Designing a helical minibinder against a LysM protein

A tryptophan on a protein surface poses a chemical problem: its broad ring favors greasy company, while its ring NH and any polar neighbors need hydrogen bonds to replace the water a binder pushes away. The site on this LysM peptidoglycan-binding domain-containing protein from Chloroflexota had that mixed character. Trp54, Pro55 and Phe58 lay on a helix, with nearby loops supplying Ala51, Gly52, Asn67, Pro68 and Asn69.

Target sequence: MSAVPKAEPAKAEHKPAAAQPAAVHETAARMYEVKPGDSLSKIALEVYGNAGRWPEIFEANKDQISNPNMIHPGQKLRIP

The starting design, a 73-residue minibinder, met this surface with its first and third helices.

Starting sequence: SAEEEAILDKLLAGILAYENKGDYEAVRAALREHRRSFRKNVGRMSPKFRRLMEIYGMGLESLAAQARAEEAQ

This is the structural model for those sequences.
């Protein structure tokens, strides 16, 4: 028969609030896979409802696009 | 500003006319408008507008080159 342990570690129920450190994106990052026939303006129309916002997509992807008209099917673009 | 937005709308219209209808003259007209407006407003553009004009200029120059290459085929 076991003894009675004194059991009250103040268990700090520590919360593991495992944090979600501030995984902060100022905008929710979306990815868009380029389809045959797409252009940045057509993509902007589809994702924003406004083709005129295409420069925002260009800026978010200037690490992979140097020419706004050179995108390729299968390429994945950040949508800011 | 409304004036800046109107300039950008003209440039966009040229891009869309080319992309949707193959209207090569629309992209050339938009490129002329871009050059005129950039020159007229150099030194006076807000940073945001100047950046947009730079990006639109790259797009228009590239579309014009693409149109010439397509005609040569």
């Amino acid at each position: 028969m076991s003894a009675v342990p004194k059991a009250e570690p103040a268990k700090a129920e520590h919360k593991p609030a495992a944090a979600q450190p501030a995984a902060v994106h100022e905008t929710a990052a979306r990815m868009y896979e380029v389809k045959p026939g797409d252009s940045l303006s057509k993509i902007a129309l589809e994702v924003y409802g406004n083709a005129g916002r295409w420069p925002e997509i260009f800026e978010a992807n200037k690490d992979q696009i140097s020419n706004p008209n050179m995108i390729h099917p299968g390429q994945k673009l950040r949508i800011p | 500003s409304a004036e800046e937005e109107a300039i950008l709308d003209k440039l966009l219209a040229g891009i869309l006319a080319y992309e949707n209808k193959g209207d090569y003259e629309a992209v050339r007209a938009a490129l002329r408008e871009h050059r005129r407006s950039f020159r007229k407003n150099v030194g006076r553009m807000s940073p945001k507008f100047r950046r947009l004009m730079e990006i639109y200029g790259m797009g228009l120059e590239s579309l014009a080159a693409q149109a010439r290459a397509e005609e040569a085929q």

A script chose the mutations, making each variant from the current lead, the best design up to that point. All structures and binding changes here came from a model's predictions, not from measurements.

The first variant was E19D/N20Q/L52M/L63M. On the binder's first helix, Glu19 hydrogen-bonded to the target's Ser39 and Ser41, and Asn20 grazed its Lys42. On the third, Leu52 and Leu63 rested against target Pro55 and Asn69, respectively. Predicted binding after these mutations was weaker. Gln20 had no stable contact, but the other replacements kept their partners, leaving the loss without a clear cause.

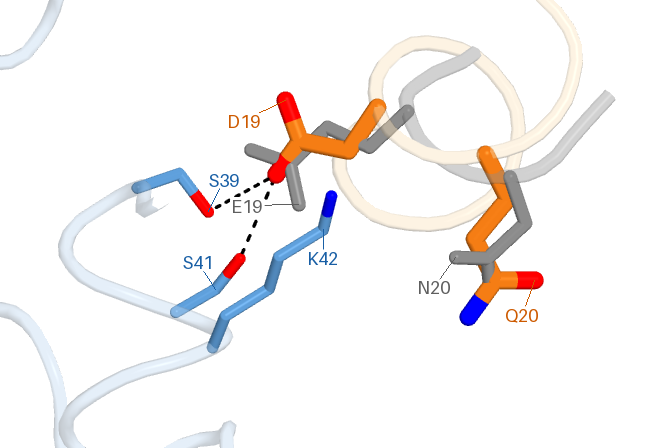
E19D and N20Q beside target Ser39, Ser41 and Lys42, with old side chains in gray, new ones in orange and target residues in blue. Throughout, dashed lines are the polar contacts of just the one model drawn; the text goes by what most predictions agree on, which may be fewer bonds.

Next came G59M, at a third-helix glycine whose backbone hydrogen-bonded to the target's Asn69. Modelled binding was greatly enhanced, and this variant became the current lead. The methionine lay against target Trp54, Pro68 and Asn69, and the binder's Gln66 gained a hydrogen bond to Asn69, although its Tyr56 slipped off target Pro55. A flexible, nonpolar side chain probably filled space that glycine had left empty, and methionine also favors a helix more than glycine does.

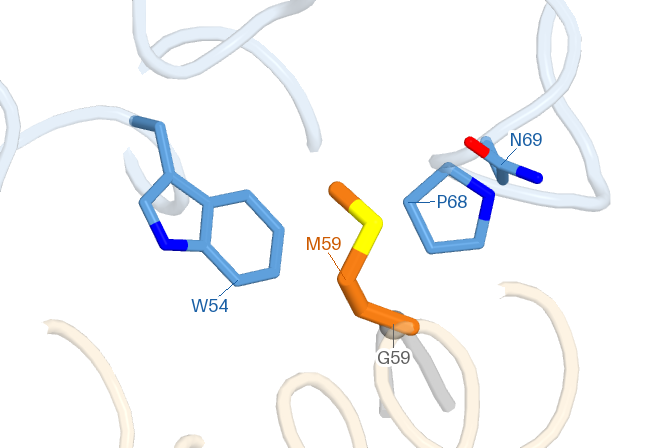
G59M with target Trp54, Pro68 and Asn69.

R51N/I55L/M59F/L63R altered the third helix. Binder Arg51 had formed a salt bridge with target Glu59, Ile55 had covered Trp54, Phe58 and Glu59, Met59 had held its new patch, and Leu63 had touched Asn69. The predicted outcome against the current lead was a large loss. Asn51 and Arg63 made hydrogen bonds to target Glu59 and Asn69, Leu55 lost Glu59, and Phe59 reached as far as target Ser41. Elsewhere, the binder's Ile15, Met58 and Ser62 let go of Trp54, Phe58 and Asn67, respectively. The rigid ring may have pried the surfaces apart, but it was not tested alone.

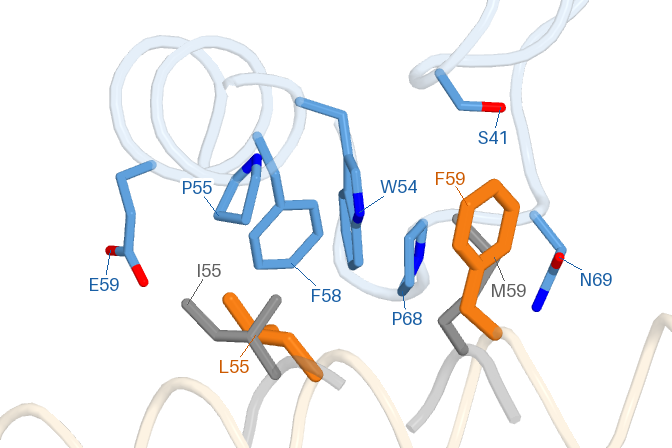
I55L and M59F amid target Ser41, Trp54, Pro55, Phe58, Glu59, Pro68 and Asn69.

M58I replaced a binder methionine that spanned the target's Phe58 and Pro68. The model expected binding to fall. Isoleucine touched only Pro68, which suggested that the shorter, branched side chain lacked the reach to cover both rings.

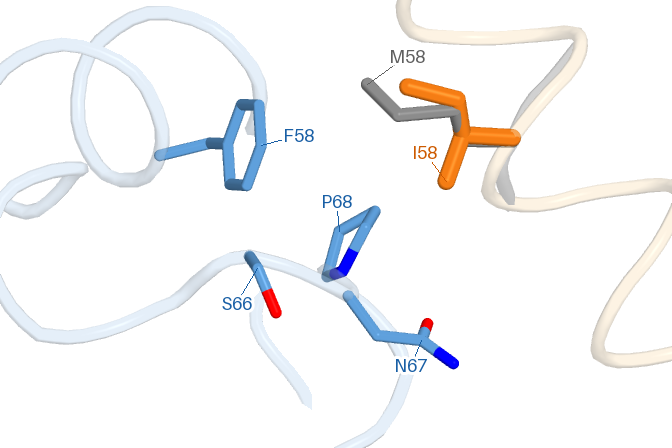
M58I with target Phe58, Ser66, Asn67 and Pro68.

L12A shortened a first-helix leucine that sat on the target's Ala51 and Gly52. Introducing it was predicted to lower binding sharply. Alanine only brushed Gly52, and the binder's Glu19 lost its hydrogen bond to target Ser41, though Tyr56 gained contacts with Gly52 and Pro55. Because this target loop offered so little side chain, the binder probably had to supply the bulk.

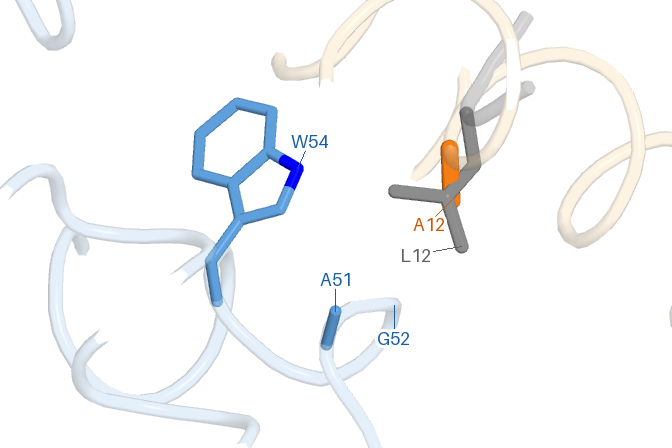
L12A beside target Ala51, Gly52 and Trp54.

In I15L/L52I/Y56I/S62N, the binder's Ile15 and Tyr56 had both pressed on target Trp54, with the tyrosine also hydrogen-bonding to it. Leu52 had touched Pro55, and Ser62 had hydrogen-bonded to Asn67 and Asn69. Computed binding after these mutations was much weaker. The model could not place the binder reliably, so there were no new contacts to interpret. Removing the tyrosine's ring and hydroxyl was one plausible cause among several.

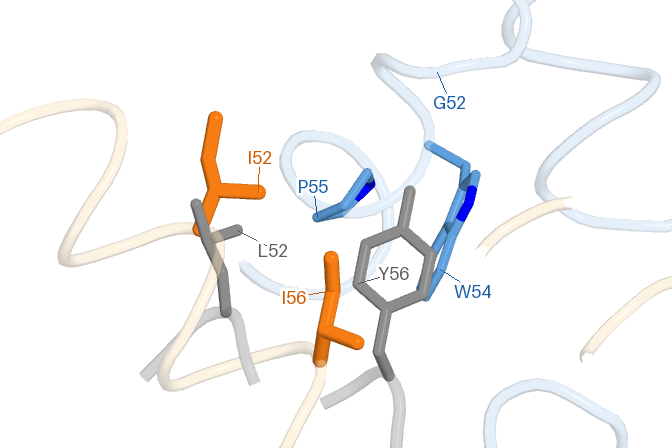
Y56I and L52I with target Gly52, Trp54 and Pro55.

L12M/Y56P/S62N/L63A changed the binder's Leu12 at the Ala51 loop, Tyr56 at Trp54, and Ser62 and Leu63 at the Asn69 loop. Predicted binding was severely diminished, and again the docking was uncertain. Proline lacks the backbone NH that a helix relies on and may have distorted the third helix, though the other mutations could have done as much harm.

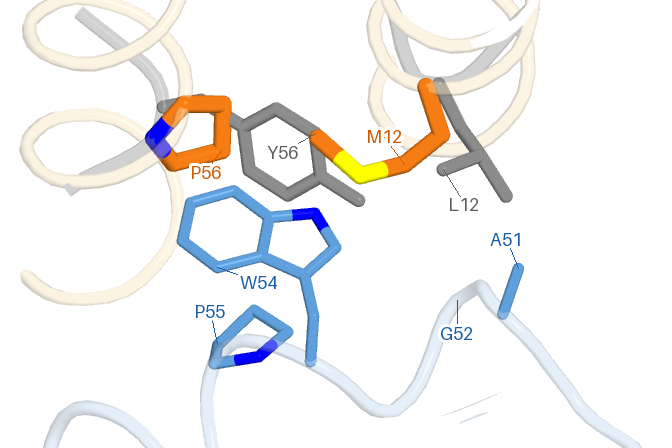
L12M and Y56P, laid onto the earlier design's pose, with target Ala51, Gly52, Trp54 and Pro55.

L12A/I15L/N20Q/L63E involved the binder residues touching target Ala51 and Gly52 (Leu12), Trp54 (Ile15), Lys42 (Asn20, faintly) and Asn69 (Leu63). Relative to the current lead, the modelled result was a heavy loss. No trustworthy arrangement of the complex emerged. L12A had been costly alone and might have accounted for much of this.

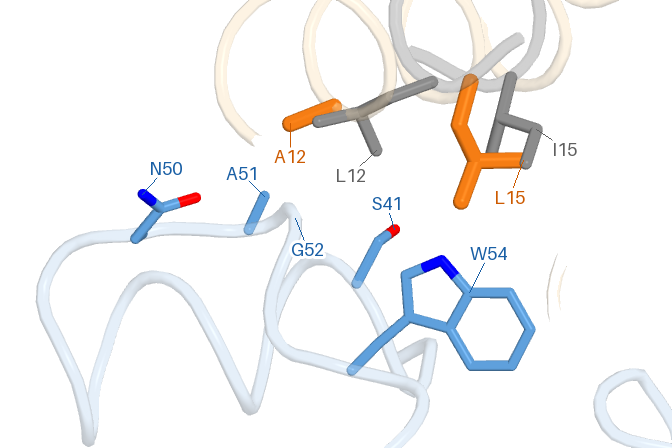
L12A and I15L with target Ser41, Asn50, Ala51, Gly52 and Trp54.

L12N put a polar amide where the binder's leucine covered target Ala51 and Gly52. The model expected binding to drop. Asn12 left that loop and hydrogen-bonded to target Trp54, while the binder's Tyr56 lost its own bond to Trp54 and settled against Pro55. The variant seemed to trade one hydrogen bond for another while giving up nonpolar packing. The drop was milder than with alanine, but both pointed to the value of leucine's greasy bulk.

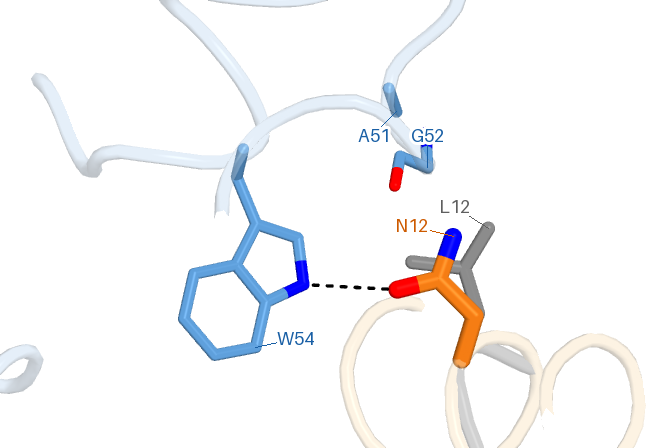
L12N beside target Ala51, Gly52 and Trp54.

S62N, now by itself, enlarged the binder serine that hydrogen-bonded to target Asn67 and Asn69. Introducing it lowered predicted binding substantially. Asparagine kept the same partners, and only the neighboring Leu63 lost its hold on Asn69, so the contacts hardly explained the size of the effect. The space may have been too tight for the larger side chain.

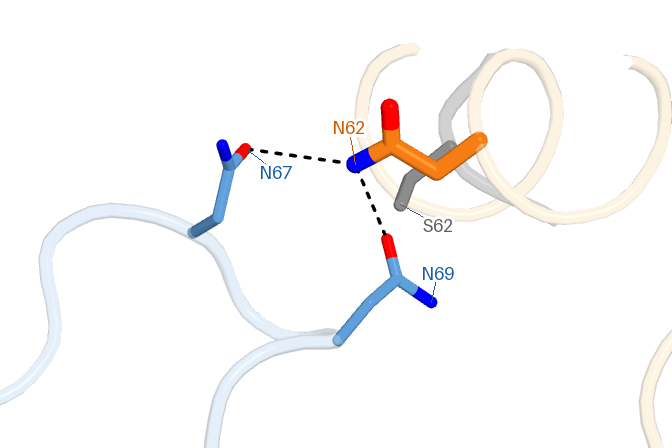
S62N with target Asn67 and Asn69.

In S37Y/L52T/I55A/Q66E, the binder's Ser37 lay on the second helix without a stable target contact. Leu52 touched target Pro55, Ile55 covered Trp54, Phe58 and Glu59, and Gln66 hydrogen-bonded to Asn69. Binding after these mutations was predicted to be stronger, and all four were carried forward in the new lead. Tyr37 remained out of contact, Thr52 and Glu66 kept their partners, and Ala55 retained Trp54 and Phe58. The binder's Tyr56 also regained Pro55. Smaller side chains may have let the helix sit closer, or glutamate may have been a better acceptor for Asn69, but no single mutation could be credited.

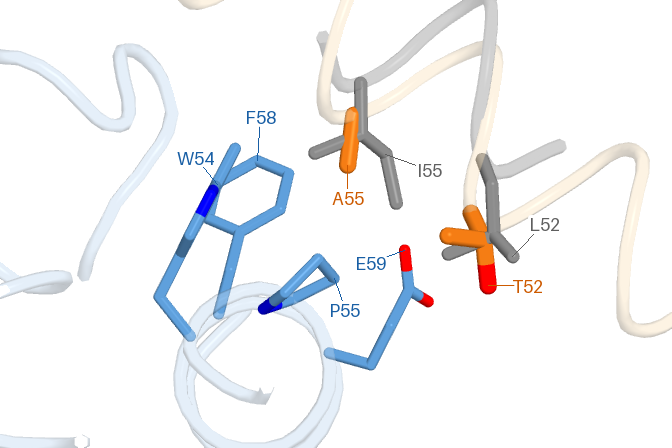
I55A and L52T with target Trp54, Pro55, Phe58 and Glu59.

T52W placed a large ring where the binder's threonine touched target Pro55. Modelled binding was essentially unaffected, and the lead stayed as it was. Tryptophan spread across target Arg53, Pro55 and Glu56. This position apparently had room to spare, and covering exposed, charged residues brought little reward.

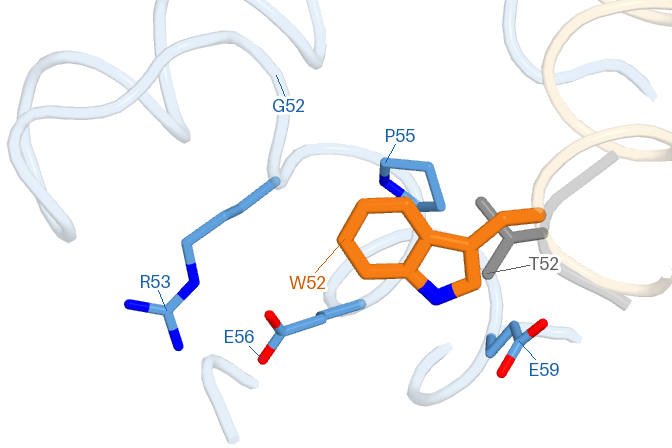
T52W with target Gly52, Arg53, Pro55, Glu56 and Glu59.

F38Y added a hydroxyl to a second-helix phenylalanine that had no lasting contact with the target. Compared with the current lead, the prediction was a wash. The tyrosine made no contact either, which likely explained the indifference.

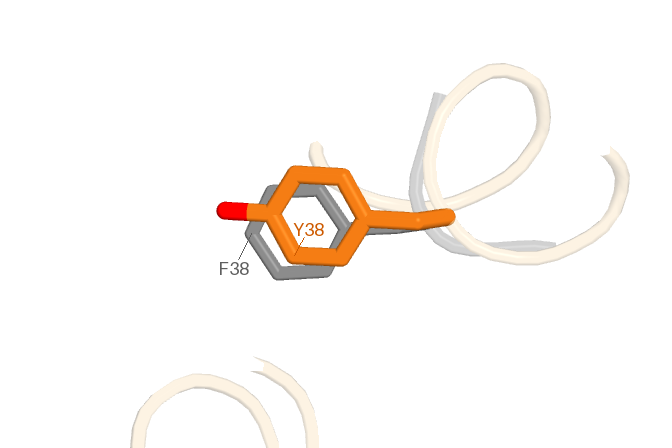
F38Y, with no target residue near enough to be drawn.

Y24R/T52K/A55P/L63M changed the binder's Tyr24, which was off the interface, along with Thr52 on target Pro55, Ala55 on Trp54 and Phe58, and Leu63 on Asn69. The model expected binding to hold, and the variant was not kept. Arg24 and Lys52 had no stable partners, Met63 stayed on Asn69, and the binder's new proline nestled against target Trp54, Pro55 and Phe58. Its compact nonpolar ring may have fitted well enough to offset any helix strain, and the contact from binder position 52 looked dispensable.

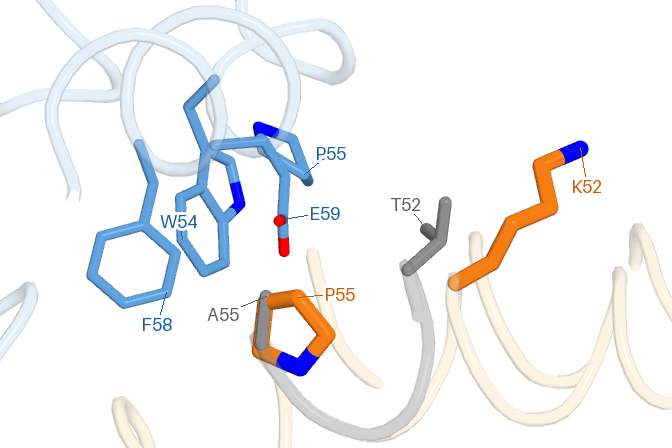
A55P and T52K with target Trp54, Pro55, Phe58 and Glu59.

S62D brought a negative charge to the binder serine that bridged target Asn67 and Asn69. Introducing it was predicted to cut binding steeply. Aspartate kept the hydrogen bond to Asn67 but lost the one to Asn69, and the binder's Met59 and Glu66 also came away from Asn69. Unlike serine, a carboxylate cannot donate a hydrogen bond. Yet neutral asparagine had also fared badly, so size was the likelier shared problem.

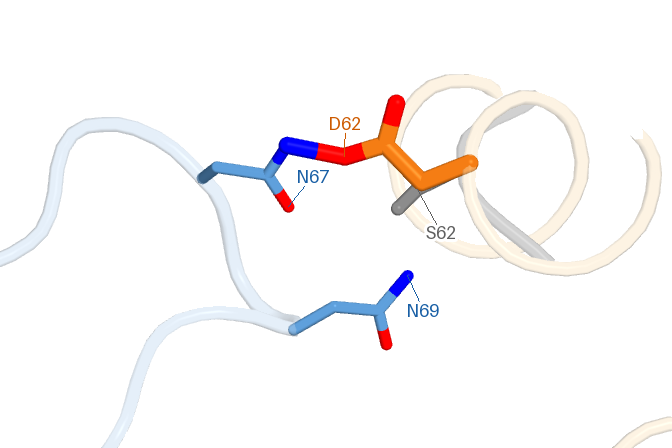
S62D with target Asn67 and Asn69.

R51K exchanged a binder arginine that, in the current lead, only skimmed target Glu59. Predicted binding after the swap was about the same, so arginine remained. Lysine leaned against Glu59 without forming a salt bridge, and both residues probably served as loose positive neighbors at the rim.

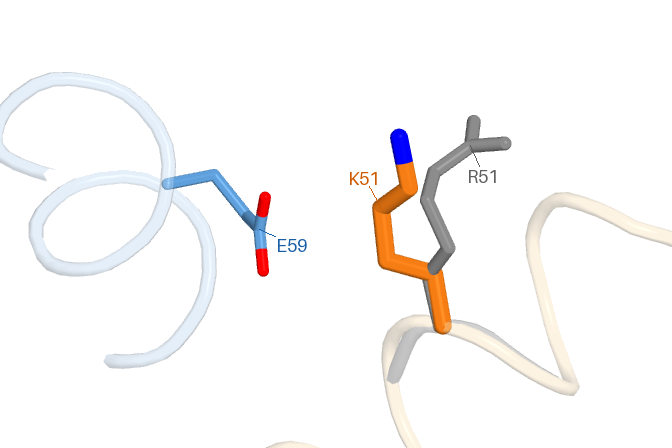
R51K beside target Glu59, with the old binder laid onto the new pose.

I15A trimmed the first-helix isoleucine that rested on target Trp54. Computed binding was strongly diminished. Alanine no longer reached the target, and the binder's Met59 lost contact with Asn69. Isoleucine probably both covered the tryptophan's ring and helped keep the neighboring packing in place.

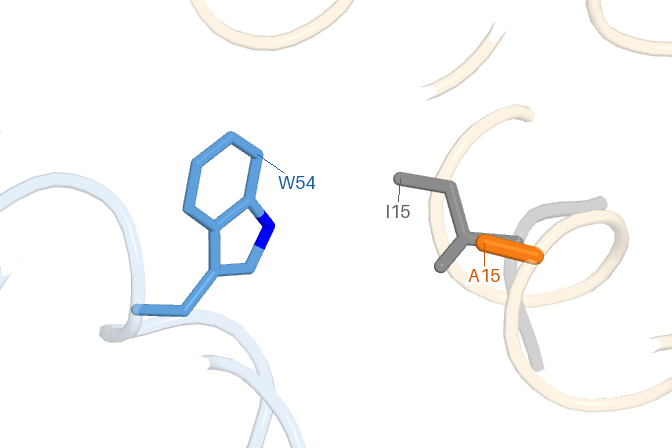
I15A with target Trp54.

K10R/A55I/A65E/R68E restored isoleucine where the binder's Ala55 touched target Trp54 and Phe58, and changed Lys10, Ala65 and Arg68, none of which held the target. Against the current lead, the modelled outcome was neither gain nor loss. The outlying positions stayed free, Ile55 added target Pro55 and Glu59, and the binder's Arg51 came near the like charge of target Lys62. The wider contact brought no net benefit, which cast doubt on I55A as the sole source of the earlier gain.

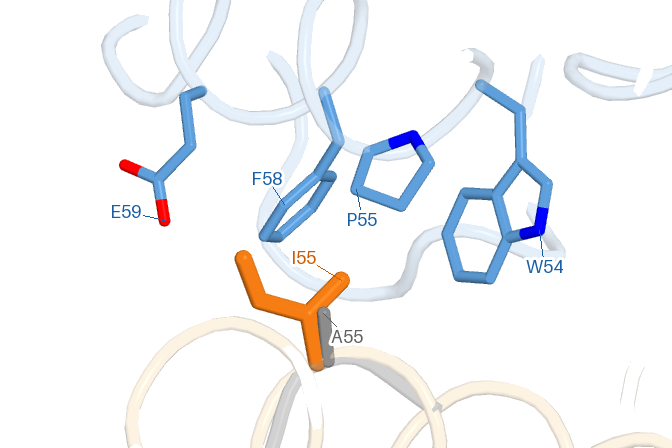
A55I with target Trp54, Pro55, Phe58 and Glu59, with the old binder laid onto the new pose.

The best design overall therefore combined G59M with S37Y/L52T/I55A/Q66E. Its interface was modelled with confidence, and its predicted binding was far stronger than that of the starting design.

Final sequence: SAEEEAILDKLLAGILAYENKGDYEAVRAALREHRRYFRKNVGRMSPKFRRTMEAYGMMLESLAAEARAEEAQ

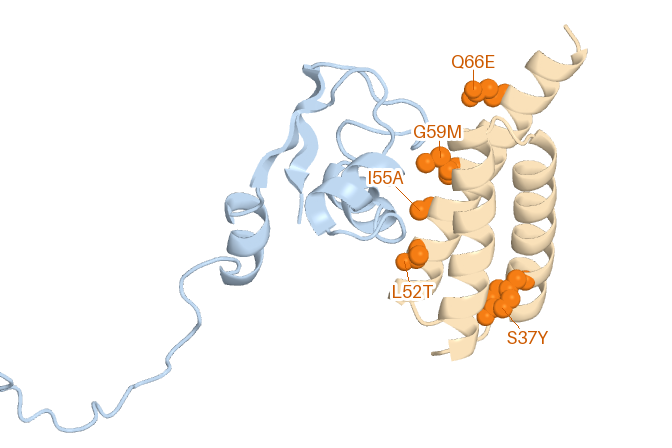
The final complex, with the target in pale blue, the binder in pale orange and side chains that differ from the start as orange spheres.

For this target, the predictions favored nonpolar packing around Trp54 and close polar contacts with the Asn67 to Asn69 loop. On the binder, that meant a flexible methionine at 59 across target Trp54, Pro68 and Asn69, another at 58 reaching Phe58 and Pro68, isoleucine at 15 on Trp54, and leucine at 12 over Ala51 and Gly52. Position 62 did best with a small serine bonded to both asparagines. Binder Tyr56 at Trp54, Glu19 at Ser39 and Ser41, and Glu66 at Asn69 supplied further hydrogen bonds, though none was mutated alone. Binder positions 52 and 55 tolerated varied side chains, 51 accepted either arginine or lysine, and extra contact at these sites earned little.

The predictions argued against shrinking binder positions 12 or 15, making 12 polar, putting isoleucine at 58, leaving glycine at 59, or enlarging Ser62 to asparagine or aspartate. Phenylalanine at 59 and replacements for Tyr56 also looked risky, although that evidence came only from variants with several mutations.